Side-chain replacements in a nanobody against ferric uptake regulation protein

The target, ferric uptake regulation protein: MINFIEILKEHKIAPSLQRIKILEYLHNYKTHPTADMIYKALIDEIPTLSKTTVYNTLKTFVEKGILAELSLFENEVRYEYNTEPHIHFKCVNCGKIFDISASYECLKNKDVDGHKVLEHHINLKGICKNCRKKER

The starting nanobody, numbered sequentially along its chain: QVQLQESGGGLVQAGGSLRLSCAASGSIPDNYLVGWYRQAPGKQRELVAAIDSDGLTLYANSVKGRFTISRDNAANTVYLQMNSLKPEDTAVYYCNVFEWDEDDDEDEYWGQGTQVTVSS

Modelled complex:
């Protein structure tokens, strides 16, 4: 069992149970949720949970380095626990975001046209394999 | 400063019940998390159940449906009701209080532990 209390303590975050439940959700579900999705997933278990608490908790987790904030696609902010560099794929049919393990050699470039590169982000849009299976 | 006194441990047959108590001395702050942890011989200490200042609870999967954590704020006491006990529940059980203020200044306190032994 993962000790979420210790994870929060290591990042200097007081371990309220609402914060623990939010972190557990993101650790267990790799669906790249929005704040609203997290709220809806937890409100039945935590009837006193507010959207403001979810938003502020996620902001704190990003500021303290537990989560990455994904503003990679128009119109919404997503969150993920995994901070390793990887490629994101968004299905334009179902809206799901997938992690892609493809190797792109340009991700290793530290210099481009004389510019020092600090970060790489690769975002793909298309139709996911499940949505492609809608074929008759 | 908070001091913790656990009680209620002992020897019980499988299928039996015990109720652990963790009584706190001193003032309890507005923000806290009280946890029951257990440590079996040769194993790492693990969280069993927790309850926070809002009354929200958390349980380890191995004890869900059998254990219930509750609190009595007037007595400054947290309880762990342990039903349907199994030999694998045999361990020393520790009460833990973690507290913080608005600036996330944190203090942590541990009890001495109470032995729970479940015989087959």
């Amino acid at each position: 069992m993962i000790n979420f209390i210790e994870i929060l303590k290591e990042h200097k975050i007081a371990p309220s149970l609402q914060r623990i439940k939010i972190l557990e959700y993101l650790h267990n579900y790799k669906t790249h949720p929005t704040a609203d999705m997290i709220y809806k997933a937890l409100i039945d278990e935590i009837p006193t949970l507010s959207k403001t608490t979810v938003y502020n908790t996620l902001k704190t987790f990003v500021e303290k380095g537990i989560l990455a904030e994904l503003s990679l696609f128009e119109n919404e902010v997503r969150y993920e626990y995994n901070t390793e560099p990887h490629i994101h794929f968004k299905c334009v049919n179902c809206g799901k975001i997938f992690d892609i393990s493809a190797s792109y050699e340009c991700l290793k470039n530290k210099d481009v046209d004389g510019h020092k590169v600090l970060e790489h982000h690769i975002n793909l849009k298309g139709i996911c394999k499940n949505c492609r299976k809608k074929e008759r | 400063q908070v001091q913790l006194q656990e009680s209620g441990g002992g020897l019980v047959q499988a299928g039996g019940s015990l109720r652990l108590s963790c009584a706190a001395s001193g003032s309890i702050p507005d923000n806290y998390l009280v946890g029951w942890y257990r440590q079996a011989p040769g194993k790492q200490r693990e969280l069993v159940a927790a309850i926070d200042s809002d009354g929200l609870t958390l349980y380890a999967n191995s004890v869900k449906g059998r254990f219930t954590i509750s609190r009595d704020n007037a007595a400054n006491t947290v309880y762990l009701q342990m039903n349907s006990l199994k030999p694998e529940d045999t361990a020393v059980y520790y009460c833990n209080v973690f507290e913080w203020d608005e600036d996330d200044d944190e203090d942590e306190y541990w009890g001495q532990g109470t032995q729970v032994t479940v015989s087959s």

All structures and binding effects here were computed rather than measured, and may be mistaken.

Mutant 1 changed the binder's Asp52 to Asn, Phe98 to Leu and Glu106 to Arg. Asp52 had rested against target Leu17 and hydrogen-bonded to its backbone, Phe98 had covered target Lys9 and Pro15, and Glu106 had grazed the target loop from Lys12 to Ala14. The changes seemed to hurt predicted binding, so the starting design remained the incumbent. The mutant could not be placed reliably on the target, leaving the cause unresolved.

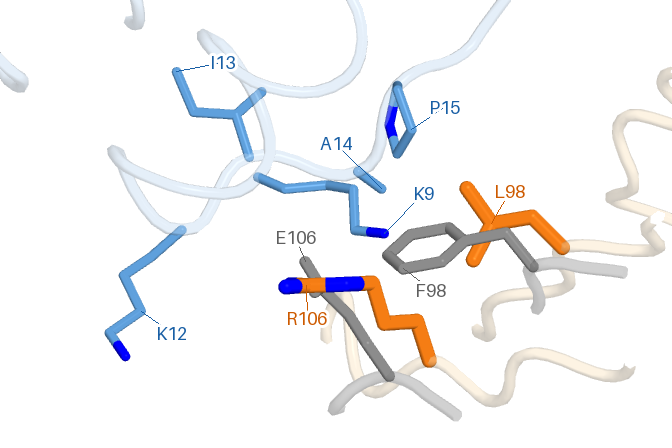
Glu106 to Arg and Phe98 to Leu near target Lys9 and Lys12 through Pro15, with old side chains gray, new ones orange and target residues blue. In every panel, a dashed line is a polar contact in that particular model; a bond that most other predictions lack is treated as absent in the text.

Mutant 2 changed Leu33 to Asp and Asp52 to Glu. Leu33 had lain against target Ile5 and Leu17, while Asp52 held the Leu17 backbone. Predicted affinity worsened sharply, and the pair was dropped. No dependable pose emerged, but putting a charge against two hydrophobic side chains was plausibly costly, and the longer Glu may have spoiled the hydrogen bond.

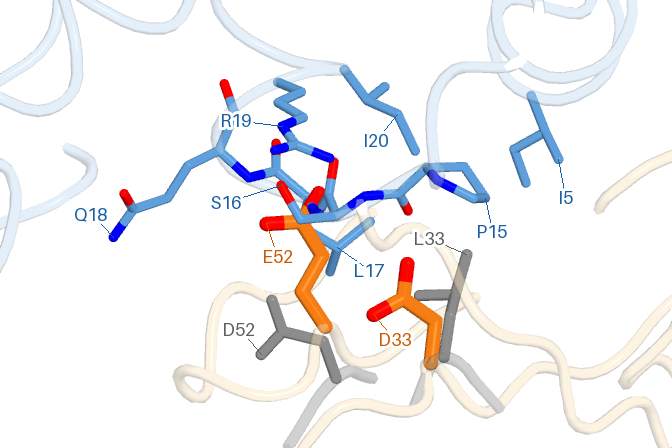
Asp52 to Glu and Leu33 to Asp, overlaid on the earlier design's pose near target Ile5 and Pro15 through Ile20.

Mutant 3 changed Phe98 to Asn in CDR3, replacing the ring that met target Lys9 and Pro15. The verdict was a better predicted binder, which became the incumbent. Asn98 kept the Pro15 contact and hydrogen-bonded to Lys9, suggesting that an amide suited the lysine's charged tip better than a ring did. Elsewhere, binder Asp104 gained contact with target Ala14 and a salt bridge to Arg19, binder Glu106 reached Lys9, and binder Leu56 left target Gln18.

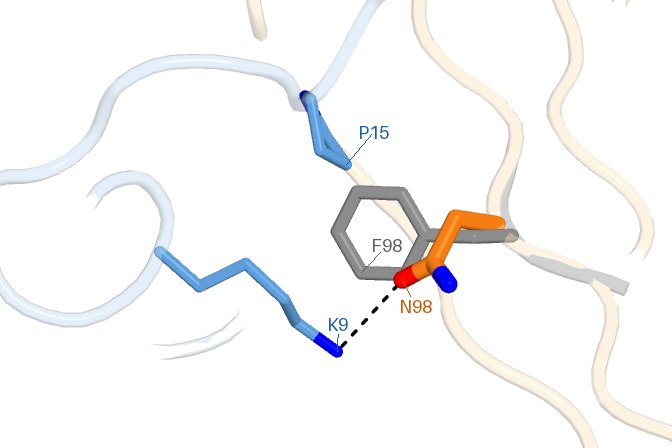
Phe98 to Asn beside target Lys9 and Pro15.

Mutant 4 changed Thr57 to Trp in CDR2, where the threonine had only brushed target Leu17 and Lys21. The replacement seemed to do little for predicted binding and was not kept. Binder Asp52 recovered its bond to the Leu17 backbone, which came and went between models, but the large ring stayed as peripheral as the threonine, apparently finding no pocket.

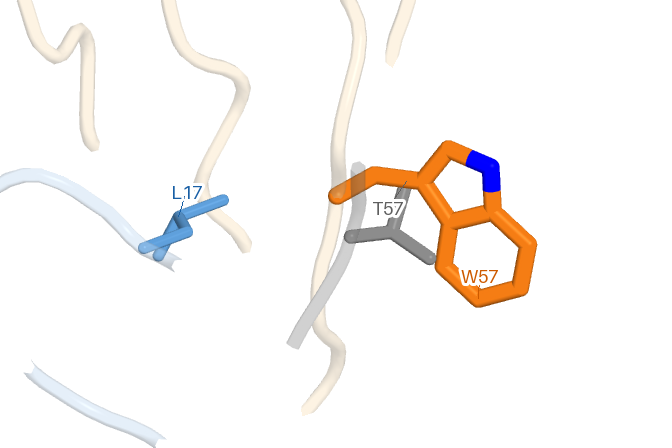
Thr57 to Trp near target Leu17.

Mutant 5 changed Asp107 to Glu, at a CDR3 position with no lasting target contact. Predicted affinity was maintained, and the incumbent stayed. Glu107 found no partner either. Binder Glu108 no longer sat near the like charge of target Glu6, but this brought no evident benefit.

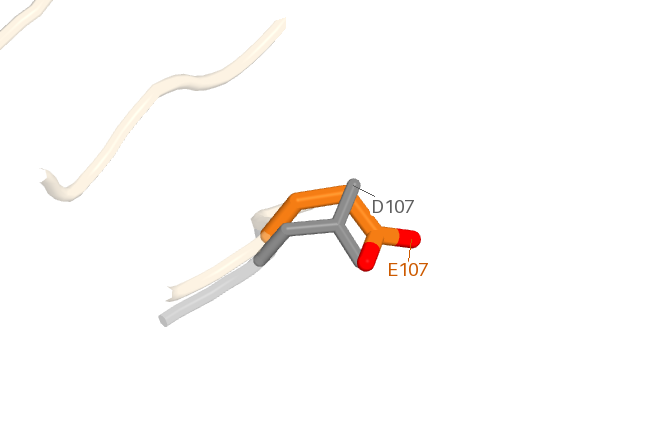
Asp107 to Glu, with no target residue near enough to draw.

Mutant 6 changed Tyr59 to Ser in CDR2, where the ring had made no consistent contact with the target. The prediction was an equivalent binder, and Tyr59 was retained. Serine also stayed clear of the target, which probably explained why so large a change in size mattered so little.

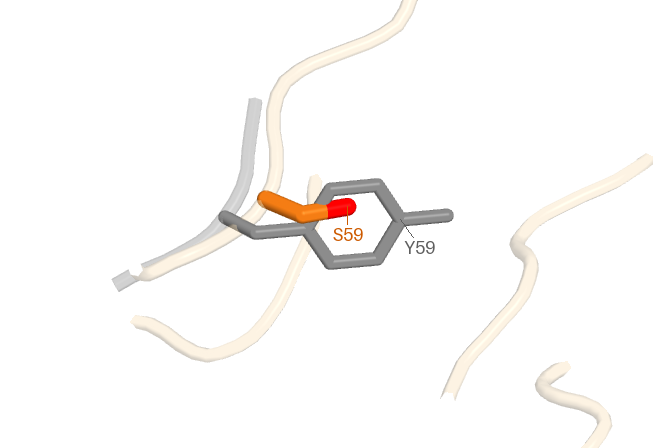
Tyr59 to Ser, with no target residue in drawing range.

Mutant 7 changed Leu58 to Ile and Asp104 to Ala. Leu58 had leaned on target Leu17, while Asp104 had touched target Ala14, hydrogen-bonded to its backbone and paired with Arg19. The changes appeared to weaken modelled binding and were discarded. Ile58 still reached Leu17, whereas Ala104 lost its hold on the target. The missing carboxylate was the likelier cause, although neither replacement was tested alone.

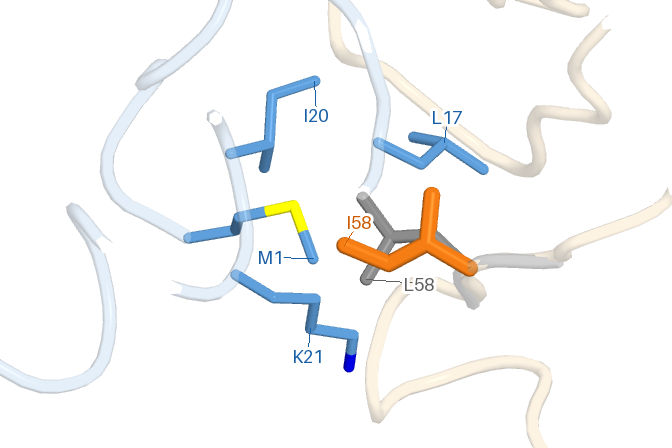
Leu58 to Ile among target Met1, Leu17, Ile20 and Lys21.

Mutant 8 changed Leu56 to Ile and Glu106 to Val. Leu56 had contacted target Leu17 and Ile46, and Glu106 had lain against target Lys9 in a salt bridge. Computed affinity improved, making this the incumbent. Ile56 kept the old contacts and added target Gln18 and Lys21, while Val106 settled on target Ala14. Binder Ala50 also met Leu17, Asp52 regained its bond to that residue's backbone, and the binder's Thr57 backbone hydrogen-bonded to Lys21. Better packing may have outweighed the lost salt bridge, but the credit belonged to the pair.

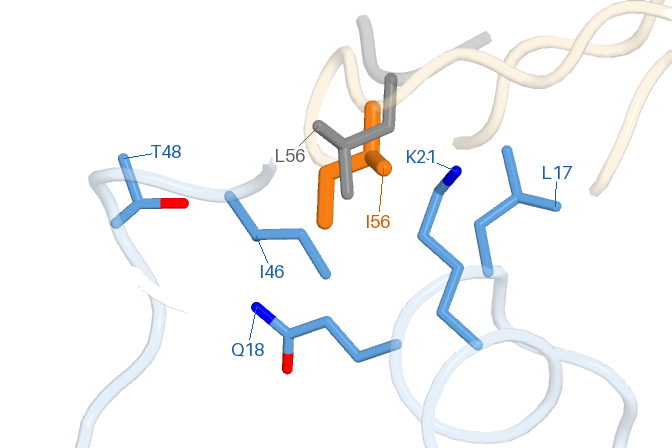
Leu56 to Ile among target Leu17, Gln18, Lys21, Ile46 and Thr48.

Mutant 9 changed Asp54 to Asn, Ile56 to Thr and Thr57 to Tyr, all in CDR2. Asp54 had skimmed target Gln18, Ile56 had nestled among target Leu17, Gln18, Lys21 and Ile46, and Thr57 had bonded to Lys21 through its backbone. The verdict was a poorer predicted binder, and the incumbent stood. Thr56 held only Leu17, Tyr57 merely grazed it, and Asn54 had no steady partner. A smaller, more polar residue at 56 probably filled the site less well, though its share of the loss was uncertain.

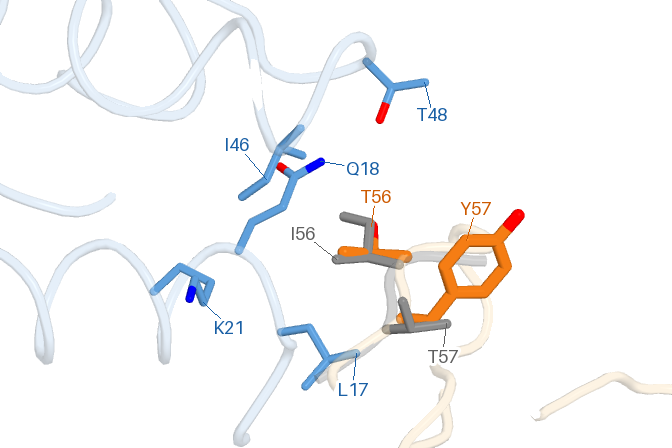
Ile56 to Thr and Thr57 to Tyr near target Leu17, Gln18, Lys21 and Ile46.

Mutant 10 changed Glu99 to Thr, at a CDR3 position lacking stable target contact. This seemed to make no difference to predicted binding and was not adopted. Thr99 likewise stayed off the target. Binder Ile56 and Thr57 lost their contacts with target Lys21, hinting that those were dispensable.

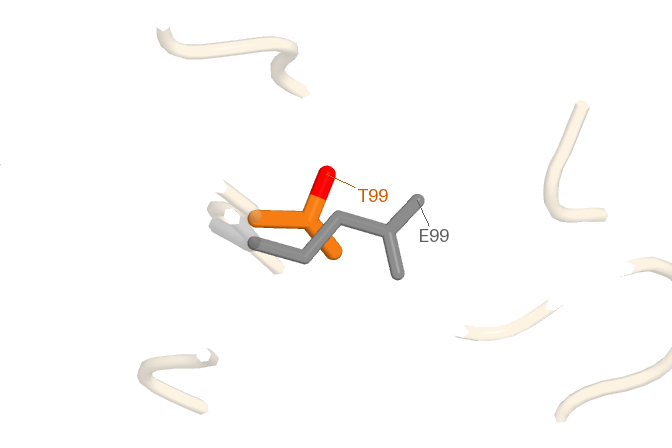
Glu99 to Thr, with no target residue close enough to show.

Mutant 11 changed Leu33 to Phe, Ile51 to Pro and Val106 to Thr. Leu33 had fitted against target Ile5, Pro15 and Leu17, Ile51 had scarcely reached Leu17, and Val106 had rested on target Ala14. Predicted affinity fell steeply, and the set was rejected. Without a reliable pose, reasons were speculative: Phe may have crowded the hydrophobic patch, or proline may have distorted the strand leading into the CDR2 loop.

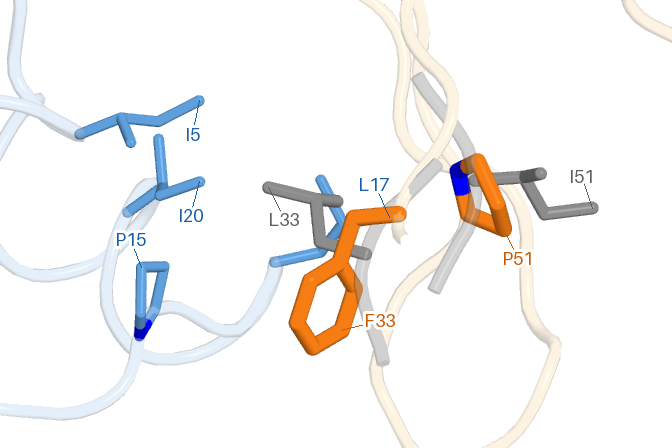
Leu33 to Phe and Ile51 to Pro near target Ile5, Pro15, Leu17 and Ile20.

Mutant 12 changed Ile56 to Asp and Asn98 to Leu. Ile56 had occupied the site between target Leu17 and Ile46, and Asn98 had hydrogen-bonded to target Lys9. The prediction was an impaired binder, which was set aside. Asp56 traded its hydrophobic contacts for hydrogen bonds to target Gln18 and Thr48, while Leu98 only brushed target Ile5, Lys9 and Pro15. Binder Leu33 and Ala50 also lost packing, although Leu58 gained target Lys21. The new polar bonds apparently could not repay the losses.

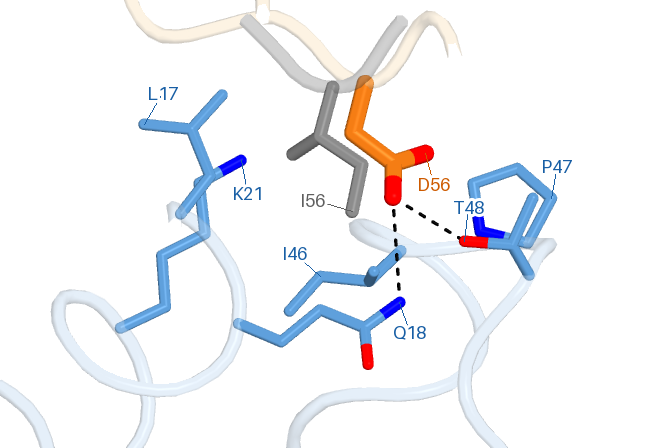
Ile56 to Asp near target Leu17, Gln18, Ile46 and Thr48.

Mutant 13 changed Ile51 to Val and Ile56 to Ser. Ile51 had lightly touched target Leu17, while Ile56 had spanned Leu17, Gln18, Lys21 and Ile46. The pair seemed to harm computed binding and was not carried forward. Val51 remained marginal and Ser56 kept only Leu17, while binder Ala50 and Thr57 let go of Leu17 and Lys21, respectively. This again suggested a need for hydrophobic bulk at 56.

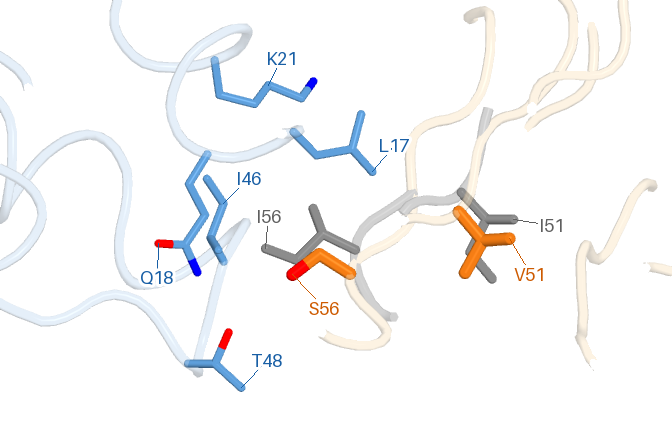
Ile56 to Ser and Ile51 to Val near target Leu17, Gln18, Lys21 and Ile46.

Mutant 14 changed Glu99 to Asp and Asp104 to Glu. Glu99 had lacked a steady partner, whereas Asp104 had engaged target Ala14 and Arg19. Expected affinity held about level, so the incumbent remained. Asp99 stayed out of the interface, and Glu104 reproduced the packing, backbone hydrogen bond and salt bridge. Charge seemed to matter more than length at 104.

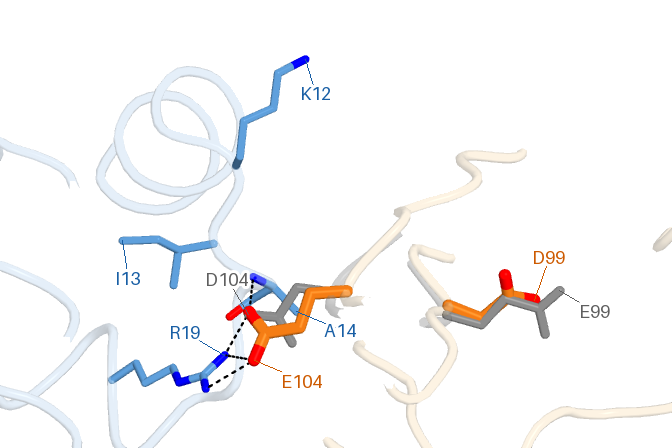
Asp104 to Glu and Glu99 to Asp, with target Lys12, Ile13, Ala14 and Arg19.

Mutant 15 changed Ile51 to Asn, Asp104 to Glu and Asp105 to Asn. Ile51 had grazed target Leu17, Asp104 had held target Ala14 and Arg19, and Asp105 had made no lasting contact. The verdict was an improved predicted binder, and it became the incumbent. Contacts at the replaced positions were unchanged and did not explain the gain. Elsewhere, binder Tyr37 met target Met1 and Ile2, Leu58 took over target Lys21 from Ile56 and Thr57, and Leu33 left target Pro15, perhaps reflecting a small shift in how the nanobody sat.

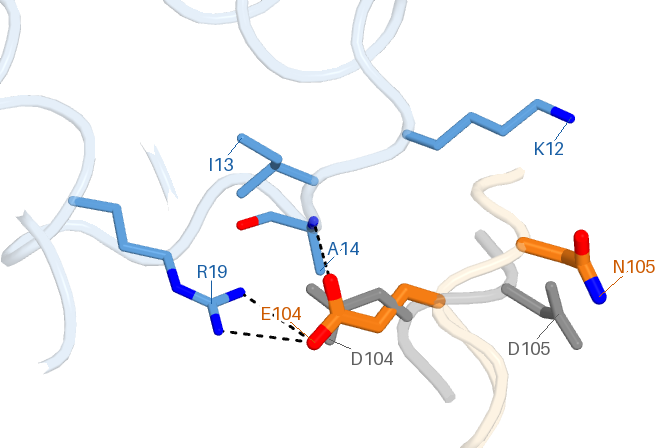
Asp104 to Glu and Asp105 to Asn near target Lys12, Ile13, Ala14 and Arg19.

Mutant 16 changed Asp52 to Gln and Glu108 to Ser. Asp52 had touched target Leu17 and bonded to its backbone, and Glu108 had formed a salt bridge with target Lys9, close to Glu6. Predicted affinity worsened greatly, and the incumbent was kept. Gln52 preserved the Leu17 contacts and added target Ser16, while Ser108 offered Lys9 only a hydrogen bond. Binder Asn98 lost its own bond to Lys9, and Tyr37 and Leu58 parted from target Met1 and Glu45, respectively. A looser grip on Lys9 was a plausible cause, though Gln52 could not be cleared.

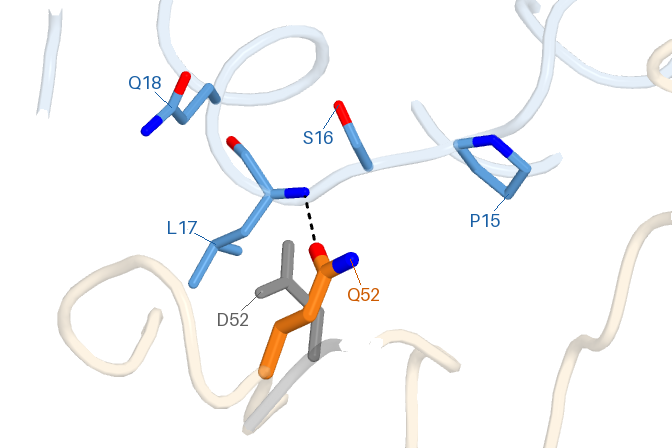
Asp52 to Gln beside target Pro15, Ser16, Leu17 and Gln18.

The best design was mutant 15, predicted to bind far better than the start, with moderate confidence in its modelled interface. It carried Ile51 to Asn, Leu56 to Ile, Phe98 to Asn, Asp104 to Glu, Asp105 to Asn and Glu106 to Val.

Its sequence: QVQLQESGGGLVQAGGSLRLSCAASGSIPDNYLVGWYRQAPGKQRELVAANDSDGITLYANSVKGRFTISRDNAANTVYLQMNSLKPEDTAVYYCNVNEWDEDENVDEYWGQGTQVTVSS

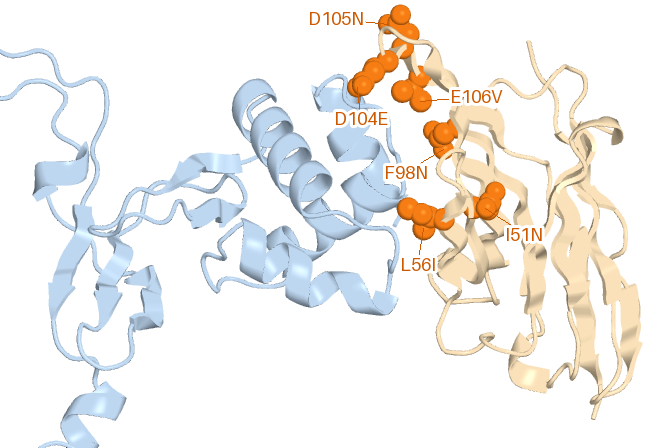
The final complex, with the target pale blue, the binder pale orange and side chains that differ from the start as orange spheres.

The predictions favored a hydrophobic cradle around target Leu17, built from binder Leu33, Ala50, Ile56 and Leu58, with Asp52 bonding to the Leu17 backbone. Framework residues Tyr37, Leu47 and Trp110 covered the target's Met1 and Ile2, while binder Trp100 and Val106 lay over target Ala14 and Pro15. The target's basic residues were best served by polar partners: Asn98 and Glu108 for Lys9, and either acid at 104 for Arg19. Binder positions 57, 59, 99 and 107 tolerated single replacements without gain.

The warnings all came from combined replacements and were therefore less certain. The predictions disfavored small polar or charged residues at 56, a charge or aromatic ring at 33, proline at 51, leucine at 98, replacing Asp52, and removing the acid at 104 or 108.